# Mutations at the interface of a nanobody and a bacterial GntR-type protein

The target was a bacterial HTH GntR-type domain-containing protein: MYAQIMEQVIAKVMAGTWKAGAPLPSIRELAAGSRVSVITVKRAYLELERAGVIVTRQGKGSFVAETLDATQTLAAQEFQSQLAGLLEAARKLGLDGRQIIERVEQALSSDPGMSKPMNPDRRKPE

The starting binder was a nanobody of 121 residues: DVQLVESGGGLVQPGGSLRLSCAASGFYLNILLMGWFRQAPGKEREFIGAILVTLGKTYYEVSEKGRFTISRDNSKNTLYLQMNSLRPEDTAVYYCAALAPYKKDANYPYWGQGTLVTVSS

Here is the predicted structure of the unmutated complex.
């Protein structure tokens, strides 16, 4: 039952019918219009919010999400900028692609924080 | 920006199966939703279904038969649409779509160019 509500919301968002920042119907309005319980609509809205599709603004209702995690987006942009800078510096040194990869691998091996994903088993010595 | 490239369309006989692929690329870390739409000639674009990338949960338009399945390969950043028991009515251009990280004036959602599926004898 709540899955059908989620499907309808996702379809409208995916199609662009509901744009970023657009208000969703209130839980009560949607429950009445869809002939489902308020609890069912509330569950659907909670799942959509957990997934990042909508956000709830206290006292103002629910809205199509305008942003994903802005910190992650900014970090990704900074990472790409640093990659571009790396390639530019490598060009100035005359490095080819294999030499660049080798130097990155060496740097990763020297940085315990940047070697393979953080080791969840702390019993293994390095 | 996210870029989407569909593949796998073609001619298939009624009752046959076809698997469409959508490769996603770009420098954003998170795609929130990926999904499939189709548009038959002279008809409006129709939602087929979507996957919530973070949870892996799938949502479908009210499809009475359950003939279509959406899945995703996280390691390849590729969305799939498995279509079974195909009918001539399934003939359409199939589009991949993605909901991606915020941009102030970004197109929302992002769309692929589409891949044609023809179901005919």
């Amino acid at each position: 039952m709540y899955a059908q509500i989620m499907e309808q919301v996702i379809a409208k968002v995916m199609a662009g019918t509901w744009k970023a920042g657009a208000p969703l119907p209130s839980i009560r309005e949607l429950a009445a219009g869809s002939r489902v319980s308020v609890i069912t609509v509330k569950r659907a809205y909670l799942e959509l919010e957990r997934a990042g599709v909508i956000v709830t603004r206290q006292g103002k209702g629910s809205f199509v999400a305008e942003t994903l995690d802005a910190t992650q987006t900014l970090a990704a942009q900074e990472f790409q900028s640093q990659l571009a800078g790396l390639l530019e510096a490598a060009r100035k040194l005359g490095l080819d692609g294999r030499q660049i990869i080798e130097r990155v691998e060496q740097a990763l091996s020297s940085d315990p924080g940047m070697s393979k994903p953080m080791n969840p088993d702390r019993r293994k010595p390095e | 920006d996210v870029q989407l490239v569909e593949s796998g369309g073609g001619l298939v006989q009624p009752g046959g199966s076809l698997r469409l692929s959508c490769a996603a690329s770009g420098f954003y870390l998170n795609i929130l939703l990926m999904g499939w739409f189709r548009q038959a000639p002279g008809k409006e674009r129709e939602f087929i279904g979507a996957i919530l990338v973070t949870l892996g949960k799938t949502y479908y338009e009210v499809s009475e038969k359950g003939r279509f399945t959406i899945s995703r390969d996280n390691s390849k950043n590729t969305l799939y649409l498995q279509m079974n028991s195909l009918r001539p009515e399934d003939t359409a251009v199939y589009y991949c779509a993605a909901l991606a990280p915020y941009k102030k004036d970004a197109n929302y959602p992002y769309w692929g160019q589409g891949t044609l599926v023809t179901v005919s004898s």

The site comprised a helical stretch of the target bearing Ile10, Val13, Met14 and Ala15, a second region running from Glu47 to Val53, and a loop from Ala65 to Leu68, with Gln80 in a later helix. Residues are numbered sequentially along each chain, not by an antibody scheme.

All structures and changes in binding described here were computed rather than measured. Each step was compared with the reference, the best design up to that point. The first reference was the starting nanobody, which could not be placed reliably on the target.

## Pro101→Tyr

Predicted affinity rose with Pro101→Tyr in CDR3. The nanobody now adopted a defined pose, with the tyrosine against target Thr67 and Leu68. Its broad ring, or the release of proline's backbone constraint, may have helped CDR3 meet this loop. The mutation was kept.

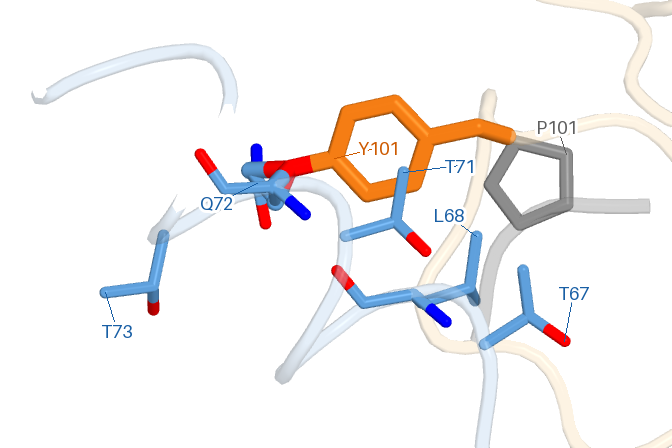
Pro101→Tyr near target Thr67 and Leu68, with the old side chain gray, the new one orange and target residues blue. These views use one predicted model apiece and draw its polar contacts as dashes; the text goes by what most predictions agree on, which may be fewer bonds.

## Lys104→Gly/Asp105→Gly/Asn107→Leu

Lys104→Gly/Asp105→Gly/Asn107→Leu raised predicted affinity and was carried forward. None of the original CDR3 residues had held a steady contact. In a shifted pose, binder Leu107 lay against target Ala65, and the backbones of Gly105 and Leu107 hydrogen-bonded to those of target Leu68 and Glu66, respectively. Flexible glycines may have allowed this pairing, although no mutation was tested alone.

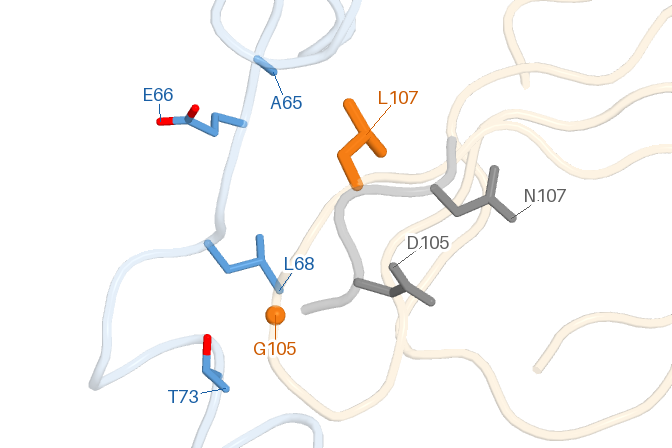
Asn107→Leu and Asp105→Gly near target Ala65, Glu66 and Leu68, with the earlier binder superimposed on the new pose.

## Thr54→Ala/Tyr101→Asp

With Thr54→Ala/Tyr101→Asp, predicted affinity fell sharply and no reliable pose remained. Thr54 in CDR2 had hydrogen-bonded to the backbone of target Ala51, while binder Tyr101 had covered target Thr67 and Leu68. Losing the threonine hydroxyl, or placing a charge beside leucine, could each have been responsible.

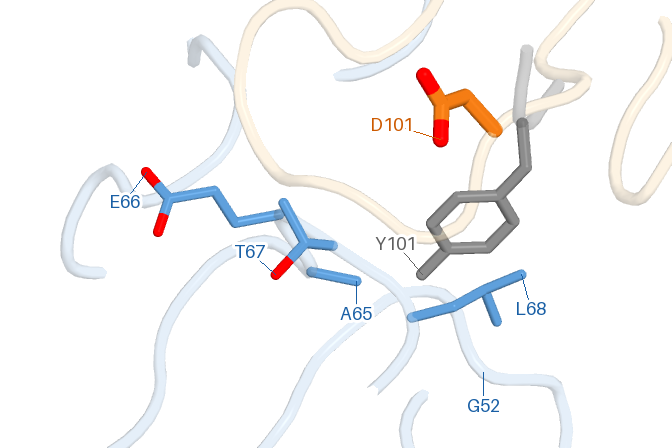
Tyr101→Asp near target Thr67 and Leu68, with the variant superimposed on the earlier pose.

## Tyr101→Phe

Tyr101→Phe lowered predicted affinity. The ring still met target Thr67 and Leu68, so local packing did not explain why removing its hydroxyl mattered. The cost may have been indirect, since binder Leu29 and Lys103 both lost contact with target Gln77.

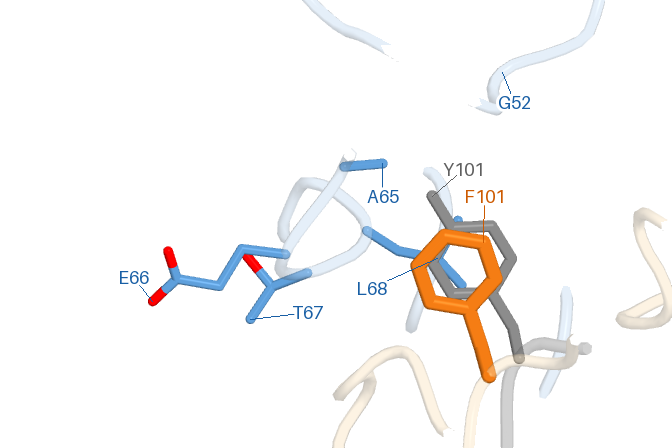
Tyr101→Phe beside the target loop from Ala65 to Leu68.

## Tyr101→Leu/Leu107→Trp

A large fall in predicted affinity followed Tyr101→Leu/Leu107→Trp. Binder residue 101 left target Thr67 and Leu68, and residue 107 stayed on target Ala65 but lost its backbone bond to Glu66. Together, the changes in shape apparently disturbed the fit of CDR3 along the loop.

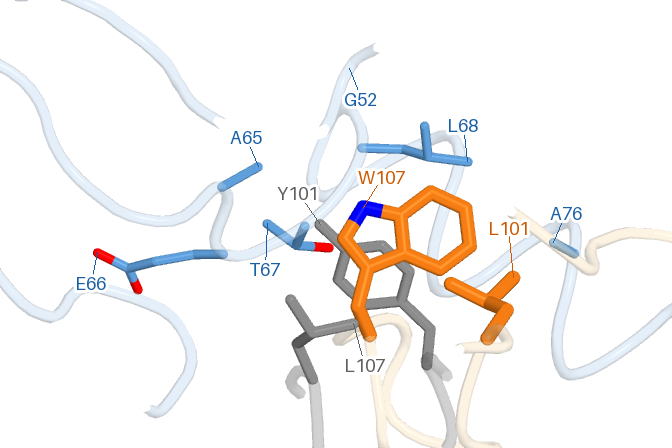
Tyr101→Leu/Leu107→Trp with target Ala65 to Leu68 and Ala76.

## Phe27→Leu/Ala106→Arg

Predicted affinity rose with Phe27→Leu/Ala106→Arg, which became the reference. Where alanine had only grazed the loop, Arg106 in CDR3 formed a salt bridge with target Glu66 and a hydrogen bond to the backbone of target Ala20. These plausibly outweighed losses elsewhere, including binder Gly105's backbone bond. Residue 27 in CDR1 had no stable contact in either form, but its contribution was not separated.

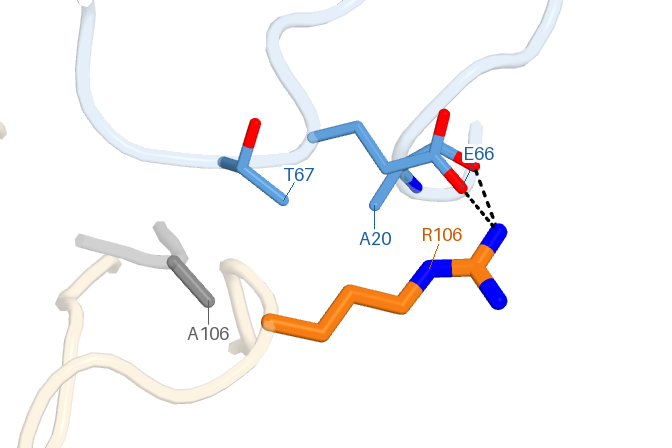
Ala106→Arg with target Ala20, Glu66 and Thr67.

## Asn30→Ser/Tyr101→Leu/Tyr108→Gln

Asn30→Ser/Tyr101→Leu/Tyr108→Gln left predicted affinity about level and was not kept. Binder Leu101 retained target Leu68 but lost the tyrosine's packing and hydrogen bond with Thr67, while binder residues 30 and 108 made little or no contact. New packing by binder Leu32 on target Val53 and Leu68 may have compensated. In this combination, the tyrosine was replaceable.

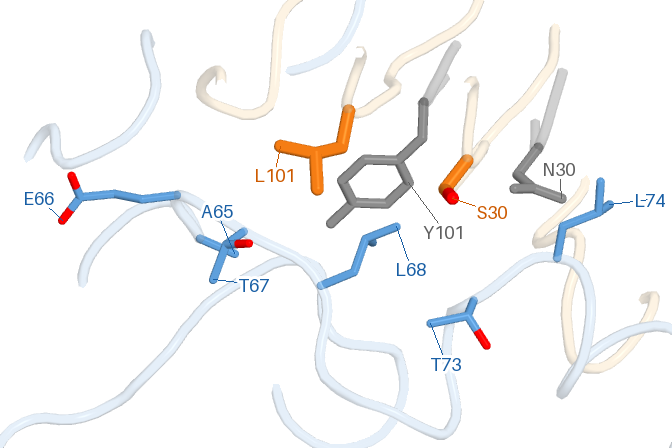
Tyr101→Leu and Asn30→Ser with target Thr67, Leu68, Thr73 and Leu74.

## Leu55→Phe/Leu99→Ala

Predicted affinity dropped steeply with Leu55→Phe/Leu99→Ala. Leu55 in CDR2 had rested on target Glu47 and Ala51, and Leu99 in CDR3 on target Val13. The nanobody shifted, taking Phe55 to target Glu78, Phe79 and Gln82. Added bulk at one position, lost nonpolar surface at the other, or both probably undermined the earlier fit.

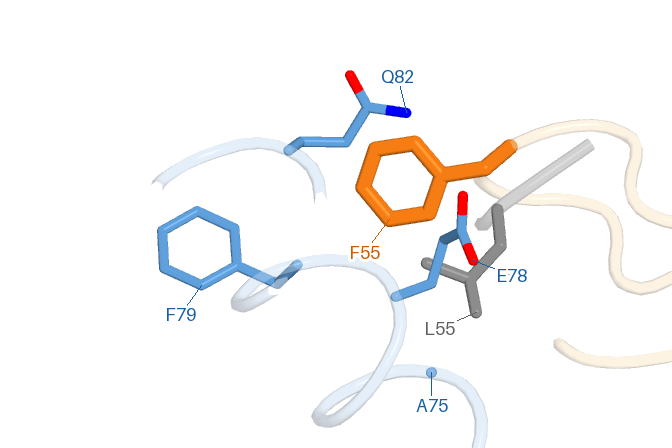
Leu55→Phe near target Glu78, Phe79 and Gln82, with the earlier binder superimposed on the new pose.

## Thr54→Lys/Tyr108→Gln

Thr54→Lys/Tyr108→Gln brought a rise in predicted affinity, and both mutations were retained. The hydrogen bond from binder residue 54 moved from the backbone of target Ala51 to that of Arg50, and binder Tyr59 gained contact with target Tyr2. Lysine's reach may have suited this backbone, although an indirect effect of Gln108, which lacked a steady contact, remained possible.

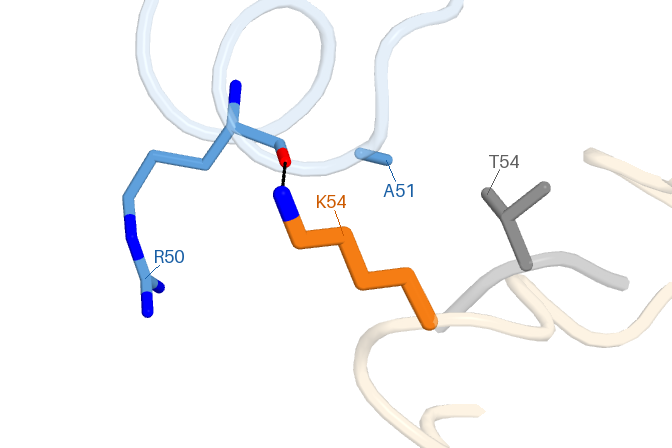
Thr54→Lys beside target Arg50 and Ala51.

## Leu33→Phe

Leu33→Phe in CDR1 reduced predicted affinity. Leucine had touched target Ile10, Met14 and Val53, whereas phenylalanine missed Val53. The pose shifted, and framework Phe37 and Phe47 lost packing on target Ala15, Ile10 and Ala11. The ring was probably too bulky to let the framework sit against the helix.

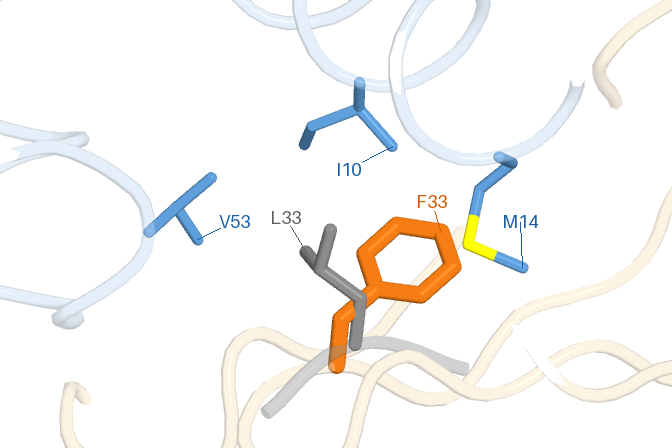
Leu33→Phe among target Ile10, Met14 and Val53.

## Gly35→Tyr/Tyr59→Trp/Gly104→Asp

After Gly35→Tyr/Tyr59→Trp/Gly104→Asp, predicted affinity fell greatly, and the binder could no longer be placed with confidence. Tyr59 in CDR2 had packed against target Tyr2, Ala3, Met6 and Ile10 and hydrogen-bonded to Glu47. The glycines had lain close to target Met14 and Leu68. Every replacement added bulk, so crowding at any of these positions was plausible.

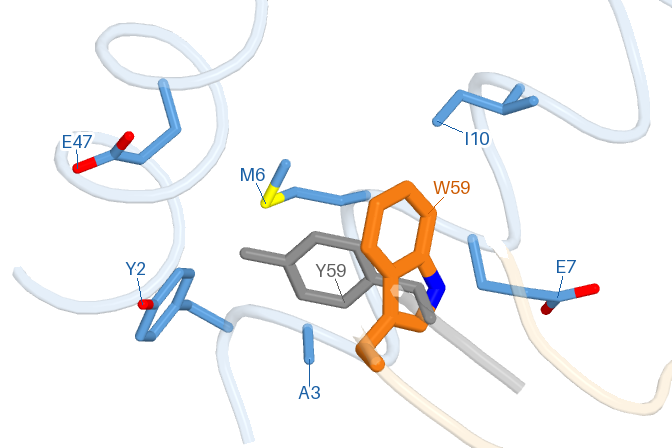
Tyr59→Trp with target Tyr2, Met6, Ile10 and Glu47.

## Gly35→Asp/Leu107→Asp

Gly35→Asp/Leu107→Asp sharply lowered predicted affinity. Binder residue 107 exchanged its contacts with target Ala65 and Glu66 for Thr67, and framework Phe37 and Phe47 lost helix contacts as the pose moved. Both carboxylates were arguably ill suited, one beside nonpolar target Ile10 and Met14, the other near acidic Glu66.

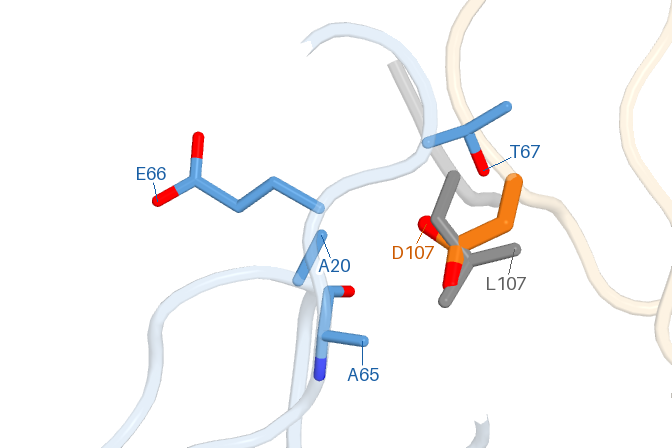
Leu107→Asp with target Ala65, Glu66 and Thr67.

## Ile31→Pro/Gly56→Asp

Predicted affinity held steady with Ile31→Pro/Gly56→Asp, and the reference stood. Neither binder position engaged the target consistently before or after, which probably explained their tolerance of such different side chains.

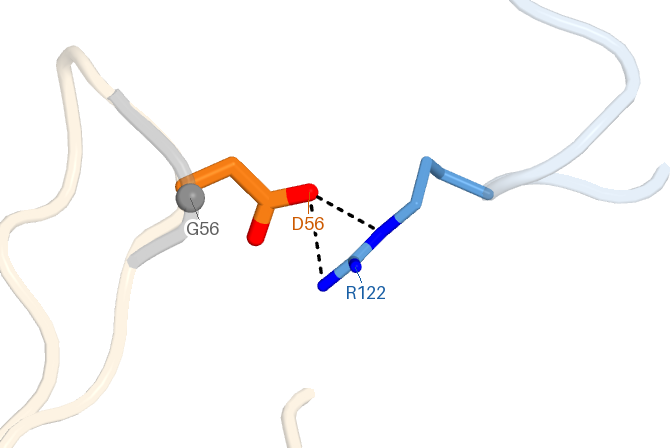
Gly56→Asp with target Arg122.

## Leu33→Ala/Lys103→Ser

Leu33→Ala/Lys103→Ser made little difference to predicted affinity and was not adopted. Binder Ala33 kept only target Met14, residue 103 remained peripheral, and binder Lys54 and Tyr59 lost their hydrogen bonds. Binder Pro109 gained contact with target Met14, but the contacts did not fully explain the tolerance.

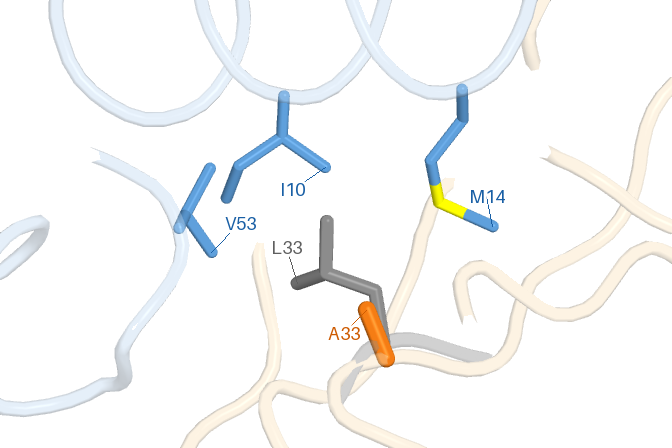
Leu33→Ala among target Ile10, Met14 and Val53.

## Thr58→Val

With Thr58→Val, predicted affinity was essentially unchanged, and threonine was retained. Neither side chain at this CDR2 position made a lasting target contact, suggesting that the hydroxyl had little role at the interface.

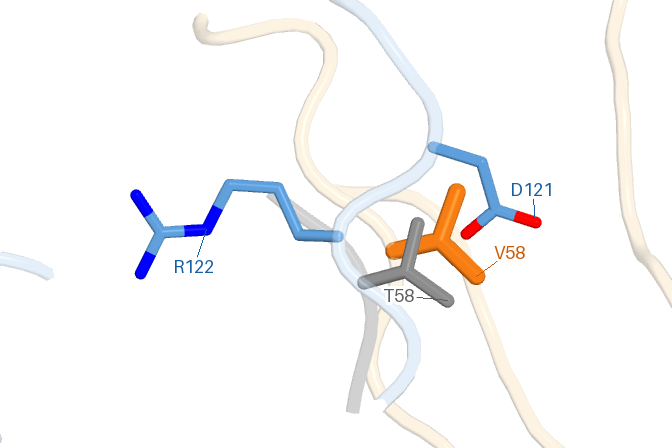
Thr58→Val with target Asp121 and Arg122.

## Leu33→Phe/Gly104→Trp

Predicted affinity fell with Leu33→Phe/Gly104→Trp. Binder Trp104 reached target Ala76, Gln77 and Gln80, where glycine had merely brushed Leu68. However, binder Phe33 again missed target Val53, and the same framework contacts disappeared as with Leu33→Phe alone. The added packing apparently did not make up for that disturbance.

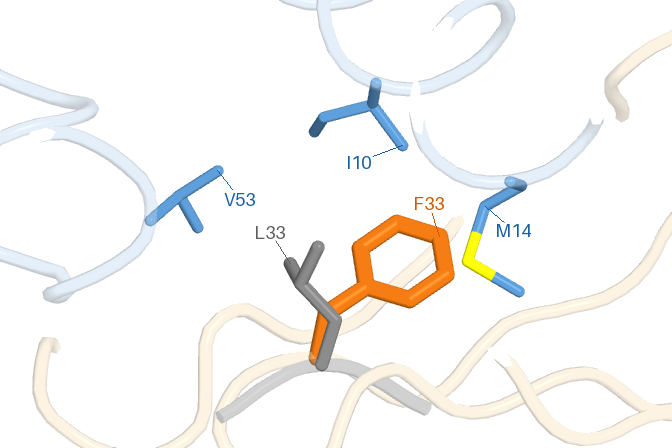
Leu33→Phe beside target Ile10, Met14 and Val53.

## Tyr28→Thr/Lys103→Ala

Tyr28→Thr/Lys103→Ala left predicted affinity much as it was and was not kept. Residue 28 in CDR1 lost its packing on target Gln80, while binder residue 103 stayed marginal. New contacts from binder Leu29 to target Ala76 and Phe79 may have offset the loss.

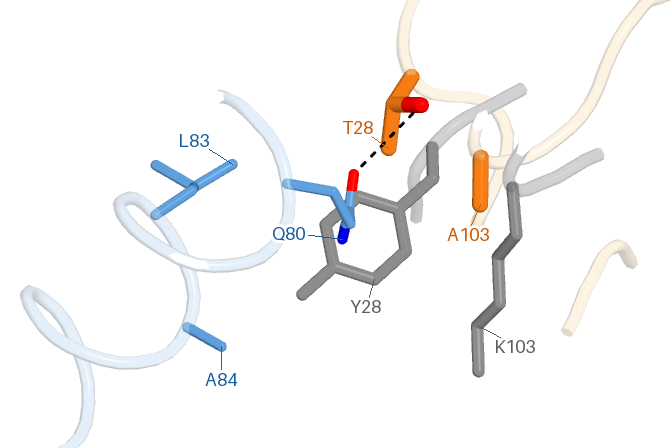
Tyr28→Thr/Lys103→Ala with target Gln80, Leu83 and Ala84.

## The resulting design

The best design carried Phe27→Leu/Thr54→Lys/Pro101→Tyr/Lys104→Gly/Asp105→Gly/Ala106→Arg/Asn107→Leu/Tyr108→Gln. Its predicted affinity was far above that of the starting nanobody, although its interface was modelled with only moderate confidence.

Its sequence was: DVQLVESGGGLVQPGGSLRLSCAASGLYLNILLMGWFRQAPGKEREFIGAILVKLGKTYYEVSEKGRFTISRDNSKNTLYLQMNSLRPEDTAVYYCAALAYYKGGRLQPYWGQGTLVTVSS

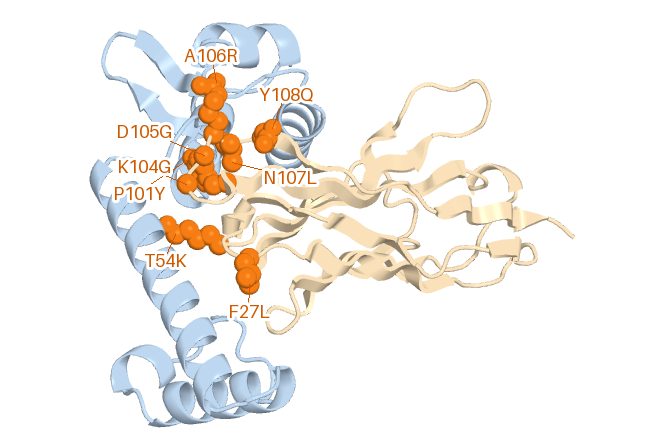
The final complex, with the target pale blue, the binder pale orange and side chains that differ from the start as orange spheres.

## What the target asks of a binder

Along the target's Ala65 to Leu68 loop, the predictions favored a CDR3 with tyrosine at 101, arginine at 106 to pair with target Glu66, and leucine at 107 with its backbone bond intact, accompanied by glycines at 104 and 105. Against the target's Ile10 to Ala15 surface, they favored nonpolar packing from binder Leu33, Phe37, Phe47, Leu52 and Leu99. Around target Glu47 to Ala51, the preferred binder offered packing from Leu55, hydrogen bonds from Lys54 and Tyr59, and a salt bridge from Lys57.

The predictions disfavored phenylalanine at binder positions 33 and 101. On the less direct evidence of combined mutations, they also argued against aspartate at 35, 101 or 107, extra bulk at 35, 55, 59 or 107, and shortening Leu99. Overall, they favored additions that left the nanobody seated on the target's nonpolar helix face.